Mutations in a minibinder against a Haliscomenobacter outer membrane protein

The binder covers a surface of strands, loops and a short helical stretch on an outer membrane beta-barrel domain-containing protein from Haliscomenobacter. Aromatic and aliphatic side chains are interspersed there with charged ones. All structures and binding outcomes described here are computed predictions, not measurements.

Target sequence: MSNRIALTSLCLLIGLTVIAQNGSKWEFGVKAGLNYTGQHASGFPEFLGQDLNKIYNKTTTWDPGLSAGFQSKLRLSENFSLNADLLYNQRAYTSTTKDTSFSEVKLINRLHYLSLPVYGGLQLLPGLNVEIGVETSYFLDWTGKYQGNQIEPINRDAISDFDFGVAGGLSYRINKYLSLQGRYYRGLVNTMEVKFTDINGNELEGNTKFINHGVQLSLTVFPF

Starting binder, 89 residues: SILRRLADLLADDGALVFEVDDNVYLIKVPGRNPTRVVISEAMLKRLSDEKLDRLLAAIAERIRSADPSEIIRIYVDDDDNPAYDPFLQ

Modelled complex:
């Protein structure tokens, strides 16, 4: 198993810790939040006169999920911080379809990740920071539901081991114990291995990515 | 409707069959990863009922014969692709 993206993120965190030897201050907190996420199909499939990315993107909508874990913050100056989180993240999406009774039904898909966001924070106003960084996520599991019942899981061999993307947003330090964060995430790598074929099994040429994207609203408690 | 005809063809397999859009179907057969089937709108308008039945039967057989570990999208082409014959294995 290759963990190079996760190792790269960890190495950046370790390197930032070493650089901060000039008397900078660490804070550690517990974070909980809500994700509102979806999947987006992108790329340039060489196919047959239909814009299948448009159909996927029209019928695939955002869905809520939970996030929980830890934040470490290193203040490098009065205005600049480096941060790393370790989060459990649910990234979900919903397919709206019709079943055989012609009723609209929703198929809820939830990807479960262990995520390592690494980001810088820059103070805009007292307590208010802009945050920009990257996020590496290790795939843990997939769960799906149809009409409240669990759908048989997707075989994990078809799901990418890692998700990677960019994140940006704002945070506000409410008081010495509490920080509220809003974050947008956009994935840069394919999350699913989908085989595109004709009816005879001949593989079609094309390069389509199915990426995670969404927003997170979270609260961090820094106990001391 | 095509949705019900696909569901009937795959009923013995225990499949769940959904219509995502007018010409796009999502099929989950137990023990297999999902399949999405896209049928050319032009073909649907031109095919006779007999040829449509044969097409849907071929789609069902392709799903049964596919590698169960793969997420597959099957694209059923129109008549403008001369290398493609929807009735061949």
């Amino acid at each position: 198993m290759s963990n190079r993206i996760a190792l790269t993120s960890l190495c950046l965190l370790i390197g930032l810790t070493v650089i901060a030897q000039n008397g900078s201050k660490w804070e550690f907190g517990v974070k909980a939040g809500l994700n509102y996420t979806g999947q987006h199909a992108s790329g340039f499939p060489e196919f047959l006169g239909q814009d299948l990315n448009k159909i996927y993107n029209k019928t695939t909508t955002w869905d809520p999920g939970l996030s929980a874990g830890f934040q470490s913050k290193l203040r490098l100056s009065e205005n600049f911080s480096l941060n790393a989180d370790l989060l459990y993240n649910q990234r979900a999406y919903t397919s709206t379809t019709k079943d055989t009774s012609f009723s609209e039904v929703k198929l809820i898909n939830r990807l479960h990740y262990l995520s390592l966001p690494v980001y810088g924070g820059l103070q805009l106003l007292p307590g208010l920071n802009v945050e920009i960084g990257v996020e590496t996520s290790y795939f843990l599991d997939w769960t799906g539901k149809y009409q409240g019942n669990q759908i048989e899981p997707i075989n994990r061999d078809a799901i990418s081991d890692f998700d990677f993307g960019v994140a940006g947003g704002l945070s506000y330090r409410i008081n010495k114990y509490l920080s509220l964060q809003g974050r947008y995430y956009r994935g840069l790598v394919n999350t699913m291995e989908v085989k595109f074929t004709d009816i005879n099994g001949n593989e079609l040429e094309g390069n389509t990515k199915f990426i995670n994207h969404g927003v997170q609203l979270s609260l961090t408690v820094f106990p001391f | 409707s095509i949705l019900r005809r696909l569901a009937d063809l795959l009923a013995d397999d225990g499949a769940l069959v959904f219509e995502v859009d007018d010409n796009v179907y999502l099929i989950k057969v137990p023990g297999r990863n999902p399949t999405r089937v896209v049928i050319s709108e032009a073909m649907l308008k031109r095919l006779s009922d007999e040829k449509l039945d044969r097409l849907l039967a071929a789609i069902a057989e392709r799903i049964r014969s596919a590698d169960p570990s793969e997420i597959i999208r099957i694209y059923v082409d129109d008549d403008d692709n001369p290398a493609y014959d929807p009735f061949l294995q």

Each variant is compared with the parent sequence, meaning the best design up to that point. Mutations are always in the binder.

The first variant is I59→E, in the third helix, where the isoleucine rests against target I199. It ranks far lower than the parent sequence. The model finds no reliable binding arrangement, probably because a carboxylate is costly to bury against a hydrocarbon side chain.

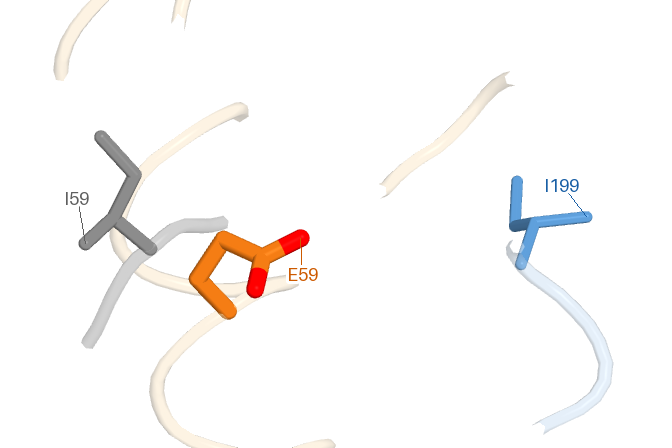
I59→E is shown with target I199, with the old side chain in gray, the new one in orange and the target in blue. Throughout, dashed lines are the polar contacts of just the one model drawn; the text goes by what most predictions agree on, which may be fewer bonds.

In R32→L + V76→F + L88→A, loop residue R32 only grazes target E152, V76 in the fourth strand contacts target I199, and L88 makes no lasting target contact. The predicted effect is negative. F76 still meets I199, but L32 and A88 do not engage the target. Binder N33 and I71 lose target I154, and binder R62 loses target G201. These losses suggest a shifted fit that cannot be assigned to any one mutation.

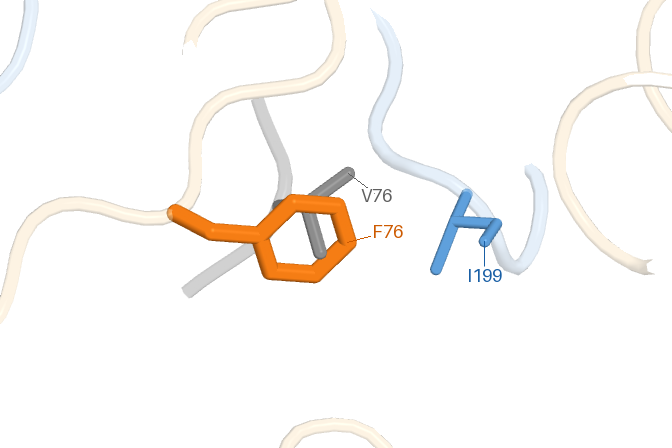
V76→F is shown with target I199.

L88→M changes only that noncontacting leucine in the fourth helix. The variant ranks about level with the parent sequence, which is retained. Methionine also stays clear of the target, consistent with a position that contributes little to the interface.

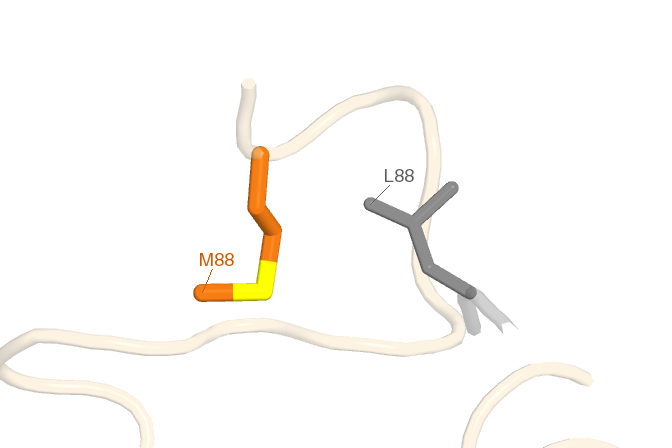
L88→M is shown with the earlier binder overlaid on the new pose and no target residue near enough to draw.

R32→E reverses the charge of the loop residue that brushes target E152. This variant is predicted to bind much more weakly, and its placement on the target becomes uncertain. Repulsion between the glutamates is a plausible cause. It would also fit the milder decline of the variant containing neutral L32, although that one carries other mutations.

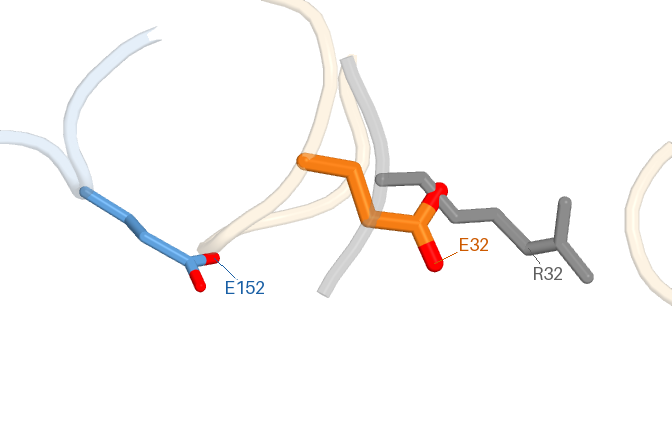
R32→E is shown with target E152, with the variant overlaid on the earlier design's pose.

I71→Y + I72→M + P86→N alters the fourth strand and fourth helix. I71 lies against target I154, A158, M192 and V194 and forms a backbone hydrogen bond with target K195. I72 lightly touches target K195 and T197, and P86 grazes target I199. The combination underperforms in silico. Y71 keeps the backbone bond and most of its neighbors but loses I154, M72 only skims V194 and K195, and N86 is out of contact. Binder R62 also loses its hydrogen bond to target T197. Tyrosine may fit the hydrophobic patch less well, but its effect is not isolated.

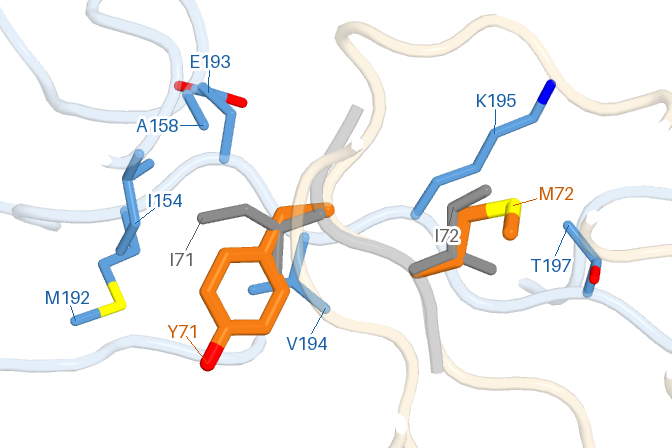
I71→Y + I72→M is shown with target I154, A158, M192, E193, V194, K195 and T197.

Q89→R replaces the terminal residue, which has no persistent contact with the target. The ranking is essentially unchanged, and the mutation is not kept. Arginine reaches the edge of target N200 and N202, apparently too loosely to matter.

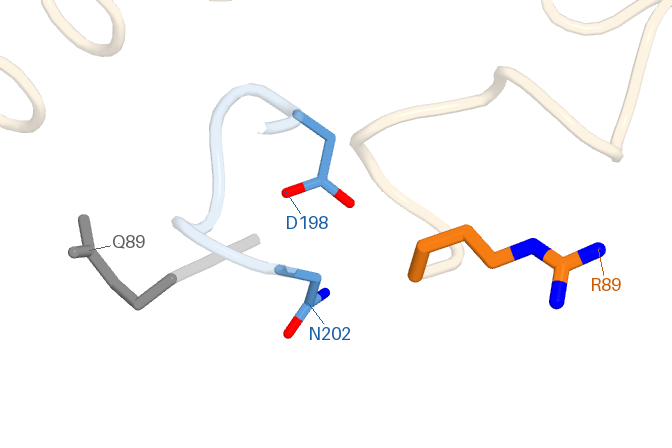
Q89→R is shown with target D198 and N202, with the earlier binder overlaid on the new pose.

F18→I falls in the first strand, where the phenylalanine sits among target T97, D99, V105, L107 and Y146. The predicted effect is strongly negative, and no dependable complex emerges. Isoleucine is hydrophobic too, so the site probably needs the reach and flat face of the ring.

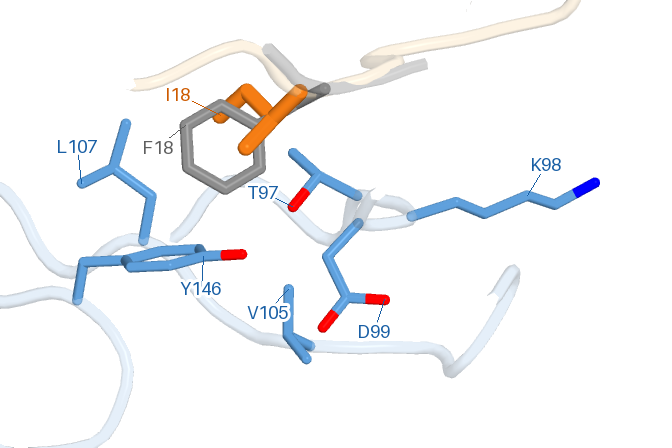
F18→I is shown with target T97, K98, D99, V105, L107 and Y146.

R62→L removes a third-helix arginine that hydrogen-bonds to target T197 and lies along target I199 and G201. The variant ranks far lower, with no trustworthy docking geometry. Arginine can offer both a long aliphatic stem and a polar tip, and the shorter, nonpolar leucine likely cannot fill both roles.

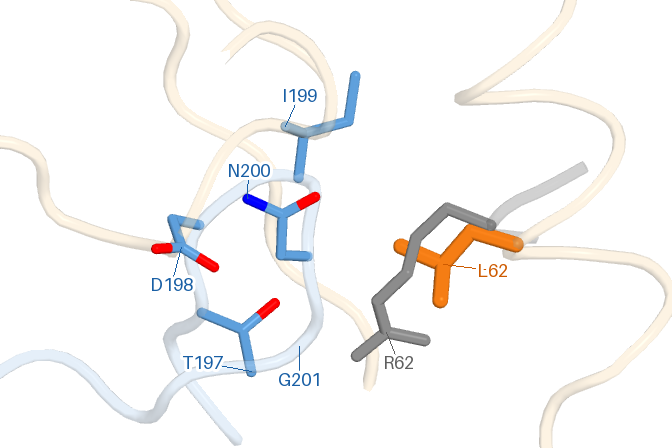
R62→L is shown with target T197, D198, I199, N200 and G201, with the variant overlaid on the earlier design's pose.

N33→W changes a loop asparagine that contacts target I154 and N155 and hydrogen-bonds to the backbone of the latter. Binding is predicted to be weaker. Tryptophan reaches target W142, I154, I159 and M192, while binder F18 and V38 gain target K98 and F47, respectively. However, the N155 bond disappears, as do the salt bridge from binder K28 and the backbone hydrogen bond from binder G31, both to target E152. Binder P34 also leaves I154. The bulky ring seems to gain hydrophobic contact at the expense of the loop's polar fit.

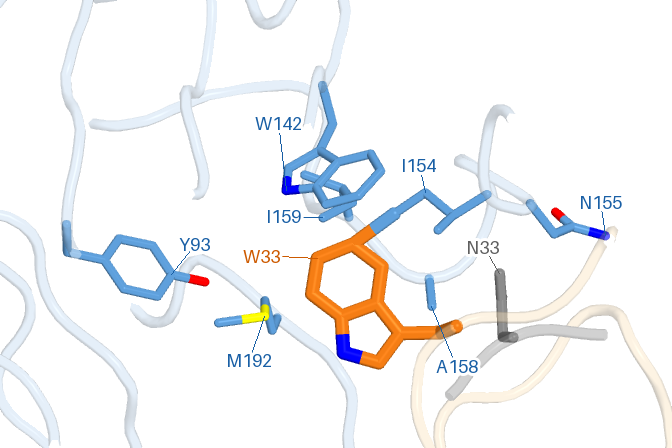
N33→W is shown with target Y93, W142, I154, N155, A158, I159 and M192.

P86→V replaces the fourth-helix proline that grazes target I199. The variant outperforms in silico and becomes the parent sequence. Valine makes no consistent target contact, so the contacts do not explain the gain. Restoring a backbone amide may help the helix, but the earlier variant containing N86 does that too and ranks lower, albeit with other mutations present.

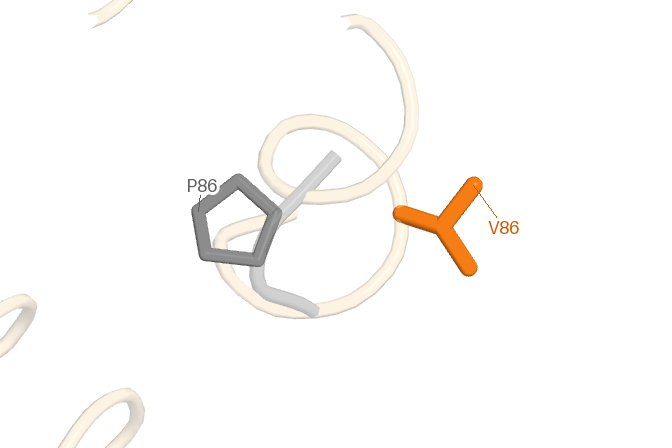
P86→V is shown with the earlier binder overlaid on the new pose and no target residue close enough to draw.

In A57→E + Y75→V + D77→E, the third-helix alanine does not engage the target. Y75, in the fourth strand, contacts target F47, L52, F196 and L204 and pairs its backbone with target T197, while loop residue D77 touches target F47 and L48. This variant is predicted to bind more tightly, and all three mutations join V86 in the parent sequence. E57 remains out of contact, V75 keeps F47, L204 and the backbone bond, and E77 keeps L48. New hydrogen bonds link binder N81 to target D198 and binder Y84 to the backbone of target I199. The binder may now settle better against that loop, though no single mutation can be credited.

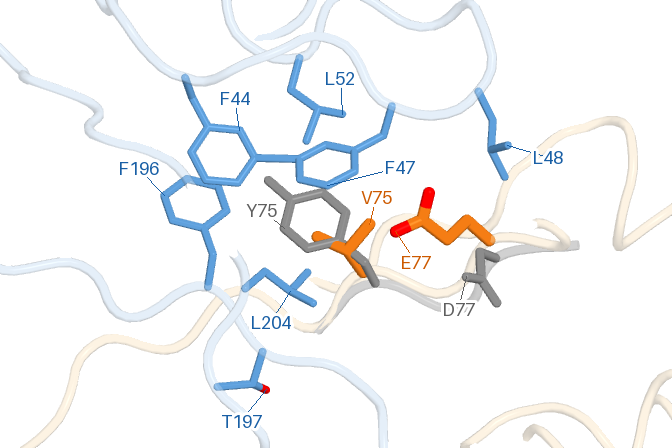
Y75→V + D77→E is shown with target F44, F47, L48, L52, F196, T197 and L204.

R73→Y changes a fourth-strand residue that rests on target V194, F196 and F210, with backbone hydrogen bonds to target K195 and T197. The predicted effect is neutral, so arginine stays. Tyrosine preserves the backbone bonds and exchanges F210 for target F44. Binder V38 gains target Q50, while the hydrogen bonds from binder N81 and Y84 are lost. The gains and losses may roughly cancel.

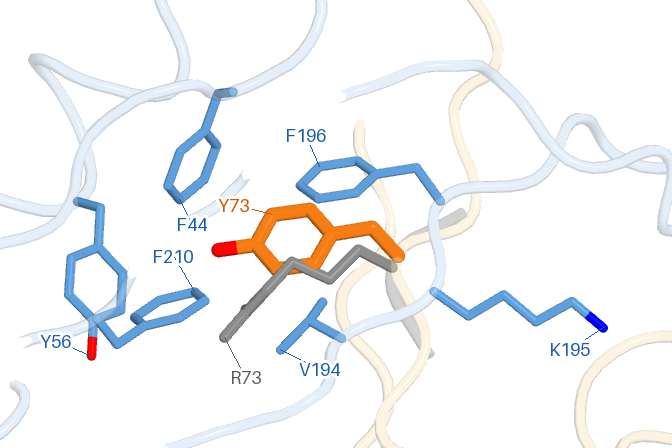
R73→Y is shown with target F44, Y56, V194, K195, F196 and F210.

Y84→F removes the hydroxyl from a fourth-helix tyrosine that contacts target D198 and I199 and hydrogen-bonds to the I199 backbone. It ranks lower. Phenylalanine only skims I199, and the bond from binder N81 to D198 also disappears. The hydroxyl probably helps hold the ring against this target loop.

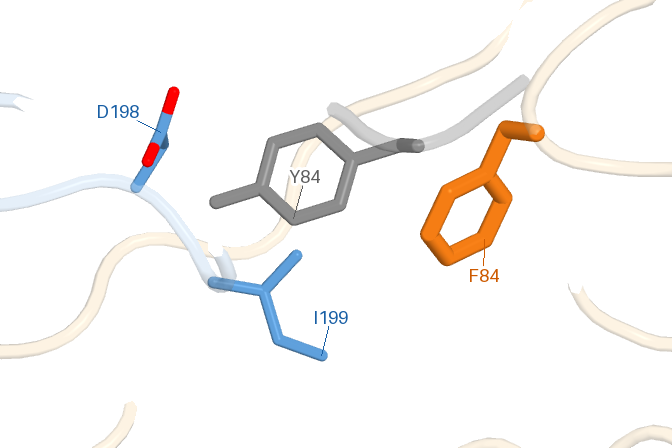
Y84→F is shown with target D198 and I199.

G31→M + A58→Y + D79→W enlarges three residues. In the parent sequence, loop residue G31 grazes target I154, third-helix A58 meets target I199, and loop residue D79 touches target L48. The variant underperforms by a wide margin in silico and yields no credible bound structure. Crowding or lost glycine flexibility could be responsible, but the mutations cannot be separated.

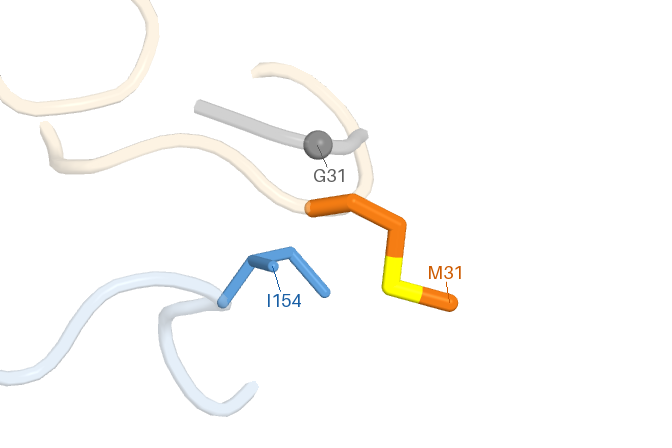
G31→M is shown with target I154, with the variant overlaid on the earlier design's pose.

L16→H replaces a first-strand leucine that leans on target Y146. Much weaker binding is predicted. Histidine makes only marginal contact with Y146, and the hydrogen bonds from binder N81 and Y84 are lost as well. The more polar ring likely covers the tyrosine less well than leucine does.

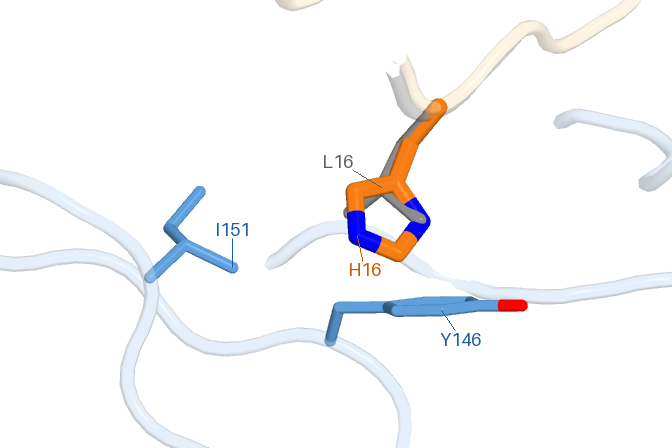
L16→H is shown with target Y146 and I151.

The best design overall carries A57→E + Y75→V + D77→E + P86→V. It ranks far higher than the starting binder, and its interface is predicted with confidence.

Final binder: SILRRLADLLADDGALVFEVDDNVYLIKVPGRNPTRVVISEAMLKRLSDEKLDRLLEAIAERIRSADPSEIIRIVVEDDDNPAYDVFLQ

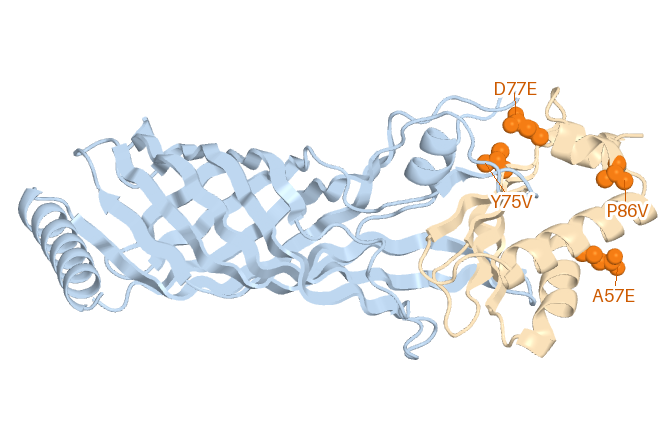
The final complex is shown with the target in pale blue, the binder in pale orange and side chains that differ from the start as orange spheres.

The predictions favor a binder whose fourth strand pairs with the target backbone at K195 and T197, through binder I71, R73 and V75, while covering the adjacent hydrophobic surface. Position 73 accepts arginine or tyrosine, and position 75 does not need a ring, at least alongside E57 and E77. In the first strand, the model prefers an aromatic F18 against target V105, L107 and Y146, and an aliphatic L16 beside Y146. Around target I199, it favors nonpolar I59, the long, polar-tipped R62 and hydroxyl-bearing Y84. A small hydrogen-bonding residue suits binder position 33, next to target N155. Valine is preferred to proline at 86, while the mutations tested alone at 88 and 89 make little difference. The predictions argue against glutamate at binder positions 32 and 59, isoleucine at 18, histidine at 16, leucine at 62, tryptophan at 33, phenylalanine at 84, and adding bulk at 31, 58 and 79 together.